The target is a 2Fe-2S ferredoxin-type domain-containing protein from Spirochaetota.

Target sequence: MARARLSYADRPAAEFETSLAMSILVSAGRAGVPLRHDCGGKAQCGTCRVRVISGTISPMADRERARLHAVRAGNDERLACQARAGSDLVLEAVLPLGAAEKNRGPRGGQA

Starting antibody Fv, with heavy (H:) and light (L:) chains each numbered sequentially: VH: QVQLVQSGAEVKKPGSSVKVSCKASGGSSNYQRFSWVRQAPGQGLEWMGSIYLTSGNTNYAQKFQGRVTITADESTSTAYMELSSLRSEDTAVYYCARGSRYYFAHWGQGTLVTVSS VL: DIQMTQSPSSVSASVGDRVTITCRASQGINALLNWYQQKPGKAPKLLIYAAKRLGSGVPSRFSGSGSGTDFTLTISSLQPEDFATYYCQQSFSGYTFGQGTKVEIK

Backbone model:
């Protein structure tokens, strides 16, 4: 099993187990590691964006590419709801969780 | 695209303080972290500290702990660095940089601070 | 603090040469190593992050490699605009820069 380290603007970094079997978002959720996903992991919002610092990550499908383009994501960004780890990862959440996200708990609401 | 514009050069006396500003402009940015890095004349680069714009959380290099204060104003996308108890060896160009936790993607033009009696 | 040692301190080279600069960390840094280019009177510019990933707009003649404690920046065919000072920097624990390597005209 691969491990990911996820850094945030507004809380301490967390580590969690990942695999090619599930998305980064699902893996984080199973470990109680919070990450925004306002649309519920459907590639419709872009709030689950992570910056991939190091590691191998699954190929990008057209739906994901289109959403990343629509939100003007950087070249090293992926949607955590669509991407799967191919190796150990170092990640950074692009958006802060914010006070509203923290008040709703680790997985928050959905879109 | 993202531009970081710093305040102008300053000449200071030993024992005083200096406060340098760094304003981000040029559209929205996905980078939340401002960092301050200085370079004495003819010398290398030295990280002083960083701040996350939205939370205000700071991290300081041990060498500067107690002398440096980094603050930010999220409404204006501006970071500030204040260095106190200035000495002649604090003469340097002070850069702000914006990036991830892991790299400095964009750099300001630098602010020369000269400390002399 | 993690110390970063670059070598050489300077290199004298001609346009078209292959230039290699090394950087050694005092402990393992999990490939969290960046390279910056700085020209006189200018701010540093990000070239490479996470040992091998190219920064935005950086020409492909620049490449990075390494893991653990030993890292290399390579310029495959030196161009006139590449004469500058190059700094490595770890981002594993705080941030520490190497002392710099000046690449100058032979």
């Amino acid at each position: 099993m691969a491990r990911a380290r996820l850094s945030y603007a507004d809380r301490p970094a967390a580590e969690f187990e990942t695999s090619l079997a599930m998305s980064i978002l699902v893996s984080a959720g199973r470990a109680g590691v919070p990450l925004r996903h306002d649309c519920g992991g459907k590639a419709q919002c872009g709030t689950c964006r992570v910056r991939v610092i190091s590691g191998t990550i699954s190929p990008m499908a057209d739906r994901e590419r289109a959403r990343l383009h629509a939100v003007r994501a950087g070249n090293d960004e992926r949607l955590a709801c669509q991407a799967r780890a191919g190796s150990d990862l170092v990640l950074e959440a692009v958006l802060p969780l914010g006070a509203a996200e923290k008040n709703r708990g680790p997985r928050g609401g959905q879109a | 695209q993202v531009q970081l514009v710093q305040s102008g050069a300053e000449v200071k006396k030993p024992g005083s303080s200096v406060k340098v500003s760094c304003k981000a402009s040029g559209g929205s940015s996905n980078y939340q972290r401002f960092s301050w890095v200085r370079q004495a004349p003819g010398q290398g680069l030295e990280w002083m500290g960083s701040i996350y714009l939205t939370s205000g959380n700071t991290n300081y290099a041990q060498k500067f702990q107690g002398r440096v204060t980094i603050t930010a104003d999220e409404s204006t996308s501006t970071a500030y660095m204040e260095l106190s108890s200035l000495r002649s060896e604090d003469t340097a160009v002070y850069y702000c940089a914006r990036g991830s936790r892991y790299y400095f993607a964009h750099w300001g033009q630098g602010t020369l601070v000269t400390v002399s009696s | 603090d993690i110390q970063m040692t670059q070598s050489p301190s300077s290199v004298s080279a001609s346009v078209g040469d292959r230039v290699t600069i090394t950087c050694r960390a005092s402990q393992g840094i999990n490939a969290l190593l960046n390279w910056y280019q700085q020209k006189p009177g200018k701010a540093p510019k990000l070239l490479i992050y996470a040992a091998k990933r190219l920064g935005s707009g950086v020409p492909s003649r620049f490449s990075g490699s390494g893991s653990g404690t030993d890292f290399t920046l390579t310029i495959s065919s030196l161009q006139p605009e590449d004469f500058a000072t190059y700094y490595c920097q770890q981002s594993f624990s705080g941030y520490t820069f190497g002392q710099g390597t000046k690449v100058e005209i032979k």

All structures and binding effects here are computed, and only experiments could confirm them.

Design 1 mutates H:tyrosine 52 to methionine and L:arginine 53 to tyrosine, and it ranks far worse than the starting antibody. In CDR-H2, H:Tyr52 rests against target Ala9, while L:Arg53 in CDR-L2 hydrogen bonds to the backbone of target Ile53 and Gly55. The variant cannot be placed reliably on the target, so its contacts are unknown. Losing either the ring or the long hydrogen-bond donor could be responsible.

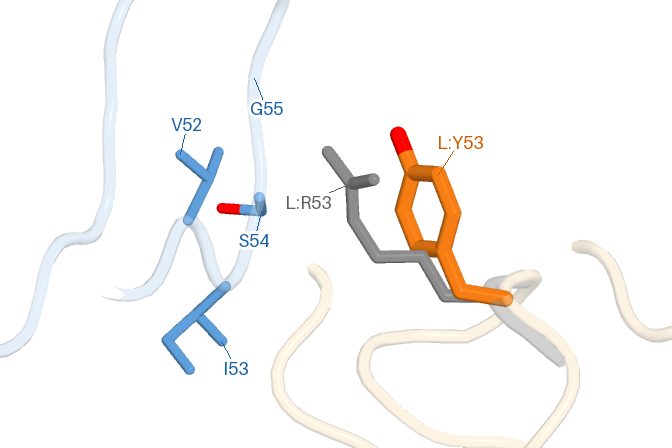
L:arginine 53 to tyrosine, overlaid on the earlier pose near target Ile53 and Gly55, with the old side chain gray, the new one orange and target residues blue. Each close-up shows one of several predicted models, with close polar atoms joined by dashes; the description keeps to bonds found in a majority of the models.

Design 2 changes H:serine 100 to tryptophan and H:tyrosine 102 to leucine, both in CDR-H3, and scores far below the start. H:Ser100 only grazes target Arg51, Ile53 and Glu92, whereas H:Tyr102 hydrogen bonds to target Ser7 and lies against Ile53 and Val90. No dependable pose emerges. Tryptophan may be too large for its space, and leucine lacks both the ring and the hydroxyl, but the two effects cannot be separated.

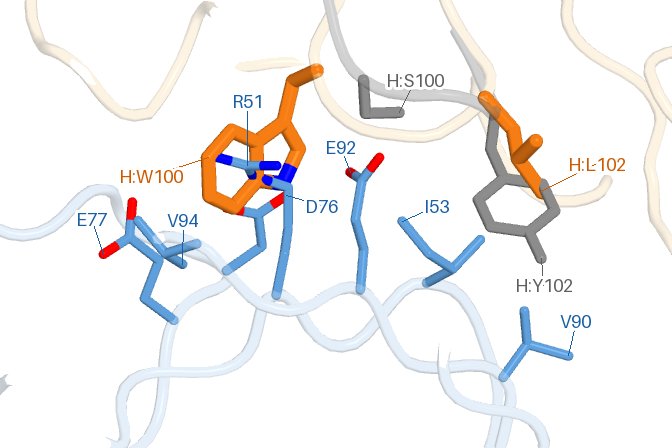
H:serine 100 to tryptophan and H:tyrosine 102 to leucine, overlaid on the earlier pose near target Arg51, Ile53, Val90 and Glu92.

In design 3, H:tyrosine 31 to aspartate together with L:tyrosine 49 to asparagine is predicted to impair binding severely. H:Tyr31 in CDR-H1 leans on target Arg51, and the framework residue L:Tyr49 touches and hydrogen bonds to target Asp76. The variant's placement is uncertain. Both replacements are short and polar, and may fail to span the gaps that the rings fill.

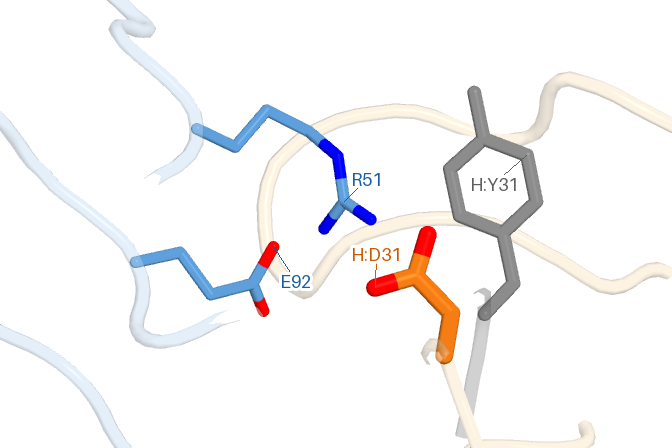
H:tyrosine 31 to aspartate, overlaid on the earlier pose near target Arg51 and Glu92.

Design 4, with H:serine 55 to tyrosine and H:arginine 101 to asparagine, is far inferior to the start by the score. H:Ser55 in CDR-H2 hydrogen bonds to the backbone of target Ala9 and sits against Asp10. H:Arg101 in CDR-H3 bonds to target Glu92 through its own backbone. The model finds no trustworthy arrangement for the variant. Tyrosine could crowd the target loop, and although asparagine could keep a backbone bond, it removes a positive charge near an acidic residue.

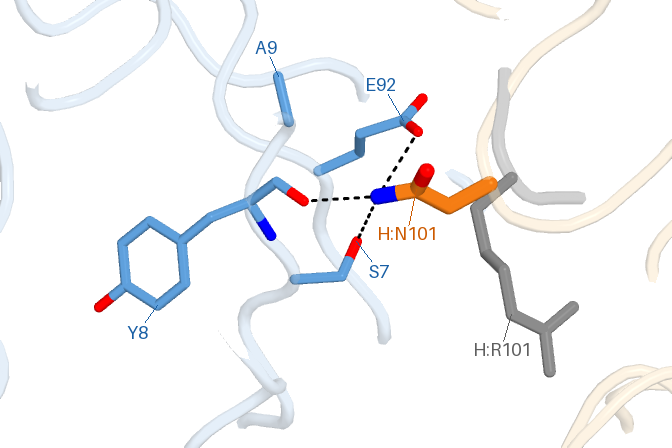
H:arginine 101 to asparagine, with target Ser7, Tyr8, Ala9 and Glu92.

Design 5 mutates H:serine 100 to threonine and ranks worse than the start. The added methyl group turns glancing contacts with target Arg51, Ile53 and Glu92 into firmer ones with Arg51 and Glu92. That closer fit does not explain the decline. The starting antibody remains the best design so far.

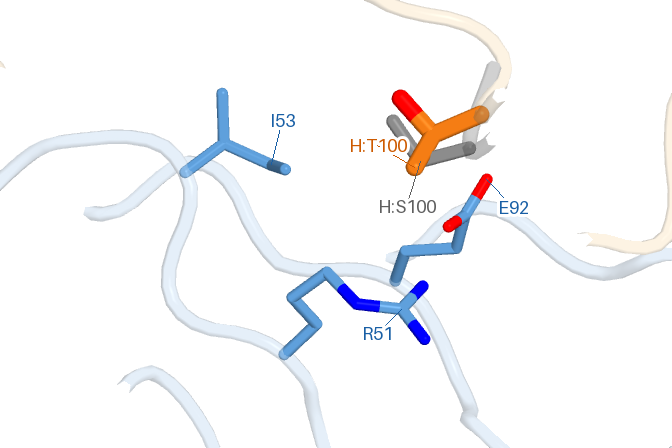
H:serine 100 to threonine, with target Arg51, Ile53 and Glu92.

Design 6 changes L:serine 93 to threonine and scores about level with the start. Neither side chain at this CDR-L3 position keeps in contact with the target, which is consistent with a neutral result. The mutation is not kept.

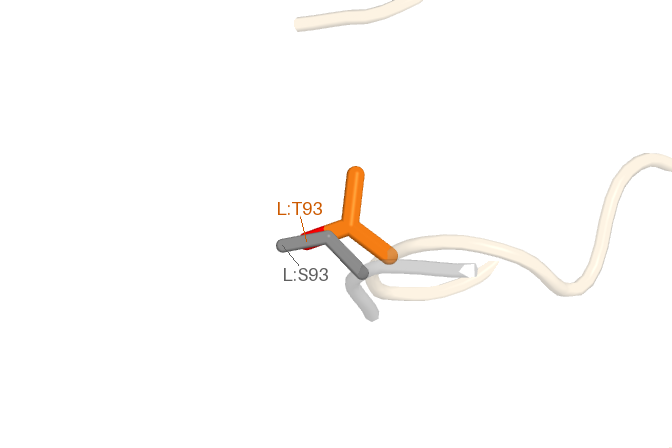
L:serine 93 to threonine, with no target residue near enough to draw.

In design 7, L:phenylalanine 92 to aspartate is predicted to improve binding. The CDR-L3 phenylalanine has no lasting target contact, while the aspartate just reaches target Arg5. Trading an unengaged hydrophobic ring for a negative charge near an arginine plausibly helps, even though H:Tyr102 loses its hydrogen bond to target Ser7. This becomes the best design so far, and L:Asp92 is carried forward.

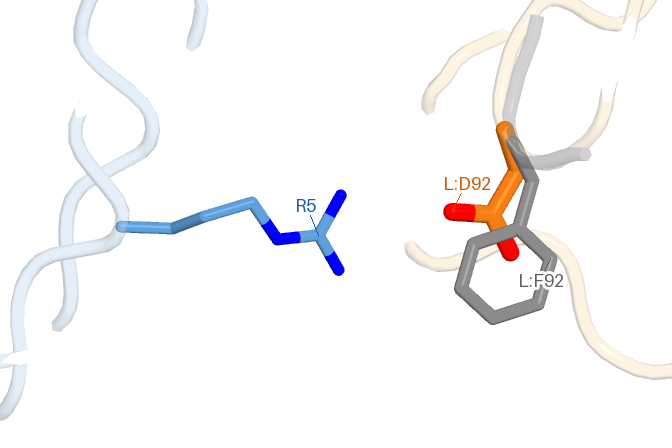
L:phenylalanine 92 to aspartate, with target Arg5.

Design 8 applies H:serine 100 to threonine on this new background and scores above design 7. Threonine now settles against target Arg51 and Ile53, where in design 5 it meets Arg51 and Glu92. Elsewhere, H:Tyr52 gains contact with target Tyr8, H:Asn57 bonds to the backbone of target Ala9, and L:Leu32 meets target Val90. In exchange, H:Asn30, H:Gln32 and H:Tyr103 lose their close contacts with target Val94, Ala9 and Arg51, respectively.

The same mutation thus has opposite outcomes on two backgrounds. Its value seems to depend on how the whole interface settles, perhaps including whether the methyl group finds hydrophobic Ile53. H:Thr100 joins the best design so far.

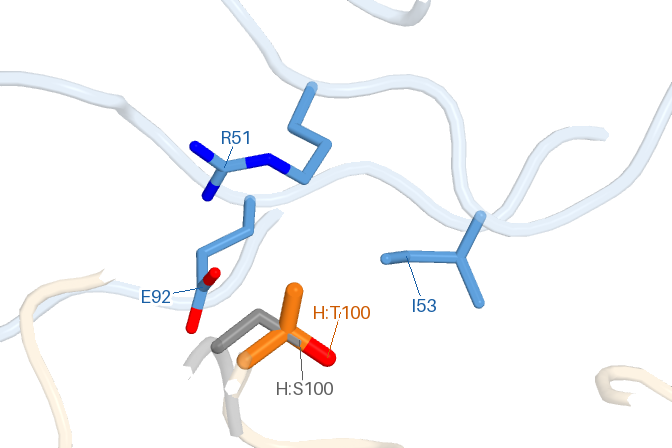
H:serine 100 to threonine, with target Arg51, Ile53 and Glu92.

Design 9 combines H:asparagine 30 to serine with H:threonine 100 to serine and is inferior to design 8 by the score. H:Asn30 in CDR-H1 has a backbone hydrogen bond to target Arg51 and also bonds to Glu77. Serine bonds to Arg51 but no longer to Glu77. Position 100 returns to slight contacts, and H:Tyr52 leaves target Tyr8, although H:Tyr103 regains target Arg51 and L:Tyr49 bonds to target Asp76. Undoing the gain of design 8 probably contributes, and the share of position 30 is unclear.

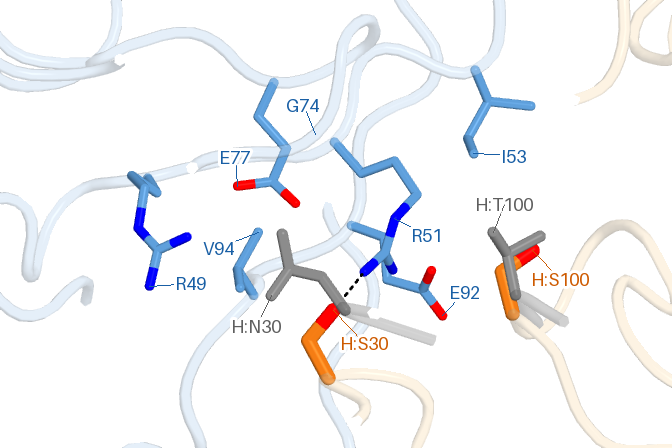
H:asparagine 30 to serine and H:threonine 100 to serine, with target Arg51, Ile53, Glu77 and Glu92.

Design 10, H:glutamine 32 to leucine, ranks about the same as design 8. The CDR-H1 glutamine brushes target Glu92, Ala93 and Val94, and leucine fits more closely against Glu92 and Val94. Any benefit from covering the valine may be offset by putting a nonpolar group beside a carboxylate. Glutamine stays.

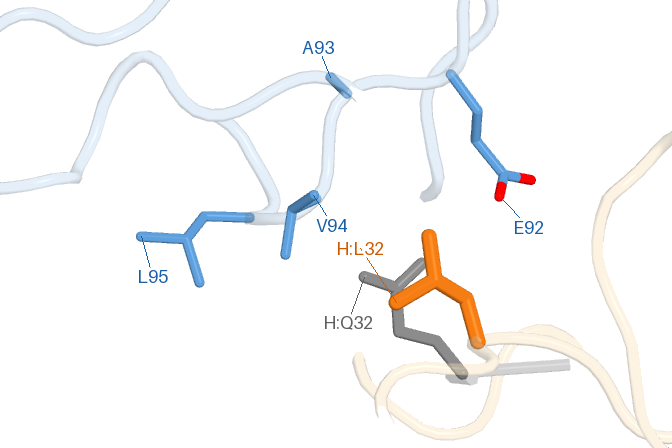
H:glutamine 32 to leucine, with target Glu92, Ala93 and Val94.

Design 11 mutates H:asparagine 30 to arginine and L:arginine 53 to lysine, and it is superior to design 8 by the score. H:Arg30 keeps the backbone bond to target Arg51, lies along Gly74, and replaces the hydrogen bond to Glu77 with a salt bridge. L:Arg53 touches target Ile53 and bonds to the backbone of Gly55, whereas lysine bonds to the backbone of Ile53. H:Tyr103 loses its bond to target Asp76. The new charge pair is an appealing explanation, but neither mutation is tested alone. Both are carried into the best design so far.

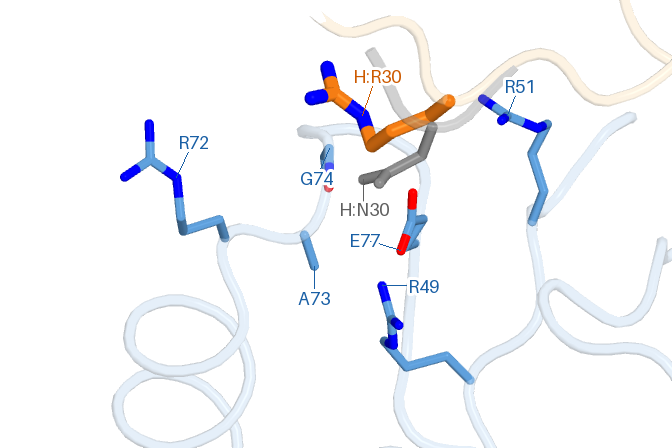
H:asparagine 30 to arginine, with target Arg51, Gly74 and Glu77.

In design 12, H:arginine 30 to serine is predicted to impair binding relative to design 11. Serine makes a hydrogen bond to target Arg51, but the Gly74 contact and the Glu77 salt bridge disappear. This single mutation suggests that reach and positive charge matter here, though it does not show how much arginine adds over asparagine.

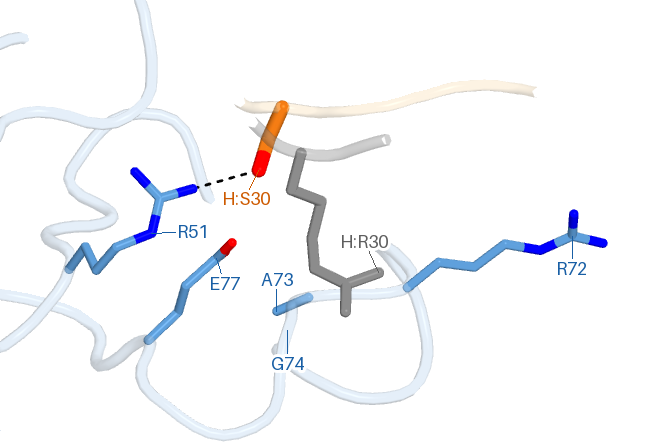
H:arginine 30 to serine, with target Arg51, Gly74 and Glu77.

Design 13 pairs H:tyrosine 52 to methionine with L:aspartate 92 to tryptophan and scores far below design 11. In the best design so far, H:Tyr52 lies against target Tyr8 and Ala9 and hydrogen bonds to Glu92. Methionine keeps only Ala9. L:Asp92 by now forms a salt bridge with target Arg5, which tryptophan replaces with surface contact and a backbone hydrogen bond.

The antibody also shifts. H:Ser55 loses target Ala9 and Asp10, H:Arg30 trades its backbone bond to target Arg51 for simple contact, and H:Thr100 touches and bonds to target Glu92. The new contacts evidently do not make up for the losses, and either mutation could drive the decline.

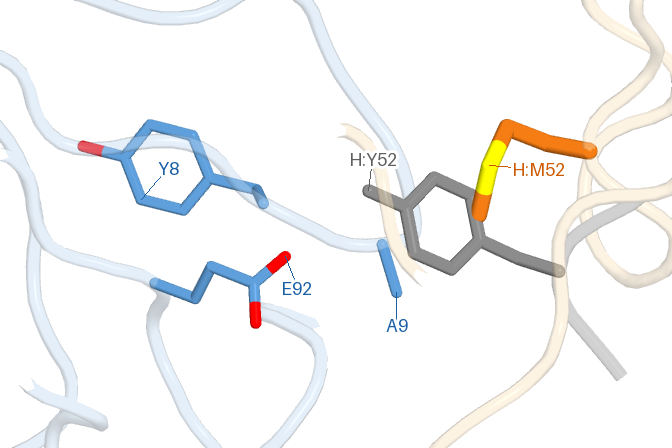
H:tyrosine 52 to methionine, with target Tyr8, Ala9 and Glu92.

Design 14 changes H:asparagine 57 to isoleucine and L:aspartate 92 to glutamine, ranking far worse than design 11. The isoleucine side chain cannot supply the hydrogen bond that H:Asn57 makes from CDR-H2 to the backbone of target Ala9. Neutral glutamine cannot form the salt bridge with target Arg5. Either loss may matter, but the pose is too uncertain to show what takes their place.

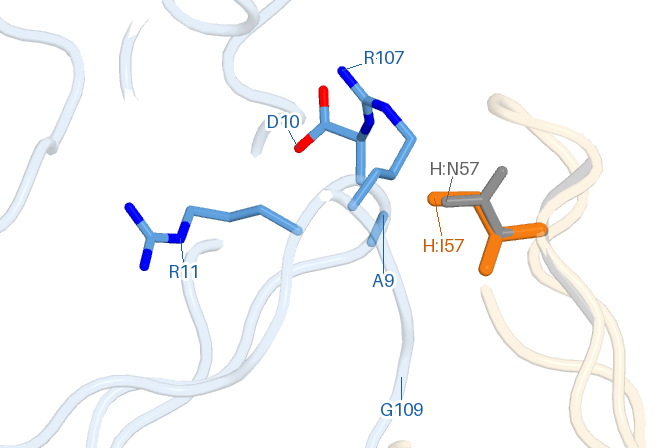
H:asparagine 57 to isoleucine, overlaid on the earlier pose near target Ala9, Asp10 and Arg11.

In design 15, L:asparagine 30 to tyrosine is predicted to impair binding greatly compared with design 11. Both side chains at this CDR-L1 position only skim target Arg5, while H:Asn57 loses its bond to the backbone of target Ala9. The larger ring might disturb the fit indirectly, but the contacts do not account for so large a drop.

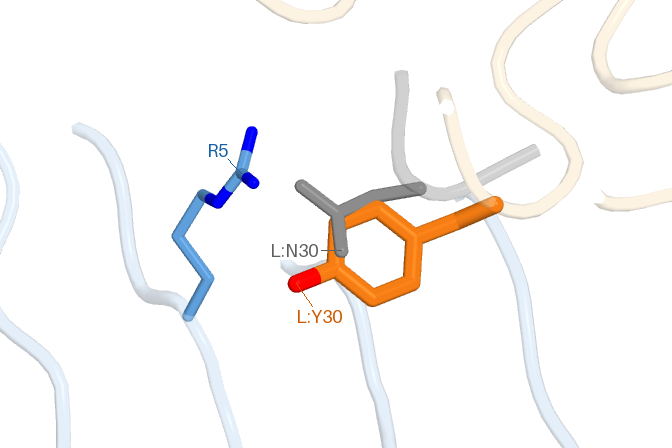
L:asparagine 30 to tyrosine, with target Arg5.

Design 16, with H:arginine 30 to glycine and H:tyrosine 52 to lysine, is far inferior to design 11 by the score. Glycine has no side chain to reach target Gly74 or Glu77, and lysine lacks the ring that rests on target Tyr8 and Ala9. With both heavy-chain anchors altered, no reliable binding mode is found.

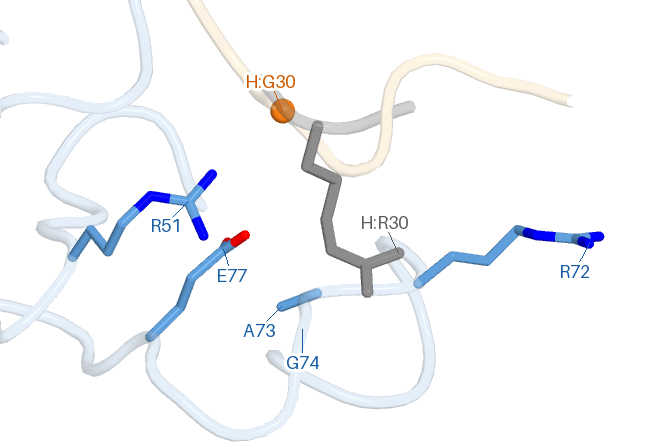
H:arginine 30 to glycine, overlaid on the earlier pose near target Arg51, Gly74 and Glu77.

Design 17 makes the mutation H:tyrosine 52 to lysine alone and scores far below design 11. Lysine makes only faint contact with target Tyr8, Ala9 and Arg11, and it does not keep the bond to Glu92 despite its opposite charge. The pose moves much as in design 13: H:Ser55 lets go of target Ala9 and Asp10, and H:Arg30 touches target Arg51 without its backbone bond. H:Thr54 now bonds to the backbone of target Ala9, and H:Thr100 meets target Glu92. This mutation is enough for a large loss, suggesting that the tyrosine holds CDR-H2 in position in a way a flexible chain does not.

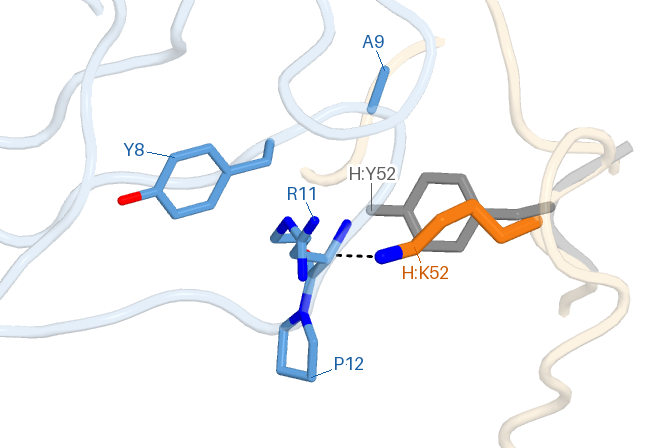
H:tyrosine 52 to lysine, with the old binder overlaid on the new pose near target Tyr8, Ala9 and Arg11.

The best design overall is design 11, which ranks far better than the start and has a confidently predicted interface. It carries H:asparagine 30 to arginine, H:serine 100 to threonine, L:arginine 53 to lysine and L:phenylalanine 92 to aspartate.

Final sequence: VH: QVQLVQSGAEVKKPGSSVKVSCKASGGSSRYQRFSWVRQAPGQGLEWMGSIYLTSGNTNYAQKFQGRVTITADESTSTAYMELSSLRSEDTAVYYCARGTRYYFAHWGQGTLVTVSS VL: DIQMTQSPSSVSASVGDRVTITCRASQGINALLNWYQQKPGKAPKLLIYAAKKLGSGVPSRFSGSGSGTDFTLTISSLQPEDFATYYCQQSDSGYTFGQGTKVEIK

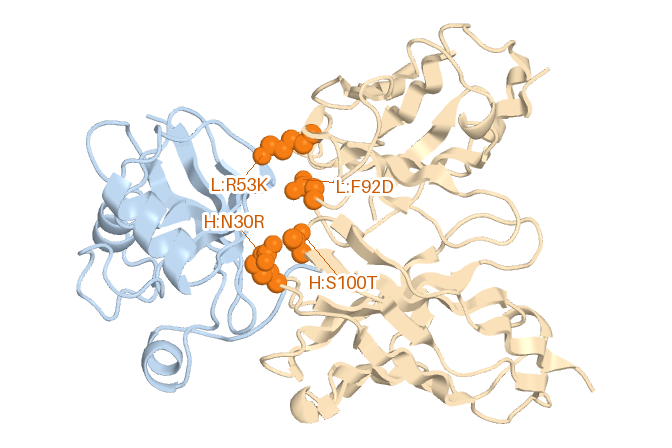
The whole final complex, with the target pale blue, the binder pale orange and the side chains that differ from the start as orange spheres.

For this target, the predictions favor a binder that covers the strand residues Ile53 and Val90 and pairs charges around them. H:Tyr102, H:Thr100, L:Leu32 and L:Ala50 supply the central aromatic and nonpolar contact, with threonine preferred only once L:Asp92 is present. Around this patch, the model favors a long, positive H:Arg30 toward target Glu77 and a negative L:Asp92 toward target Arg5. L:Lys53 donates a hydrogen bond to the backbone of target Ile53, and the H:Arg101 backbone bonds to target Glu92.

At the target loop from Tyr8 to Asp10, the predictions favor tyrosine at H:52, with its ring on the loop and its hydrogen bond to target Glu92. Beside it, the small polar H:Ser55 and H:Asn57 bond to the backbone of target Ala9.

The clearest mutations to avoid are lysine at H:52, serine in place of H:Arg30, and tyrosine at L:30. Paired mutations also caution against tryptophan at H:100, tyrosine at H:55, removing the ring at H:102 and neutralizing L:92, although their individual costs are unknown. Extra contact alone does not reliably improve predicted binding, so each mutation is best judged by how the whole interface responds.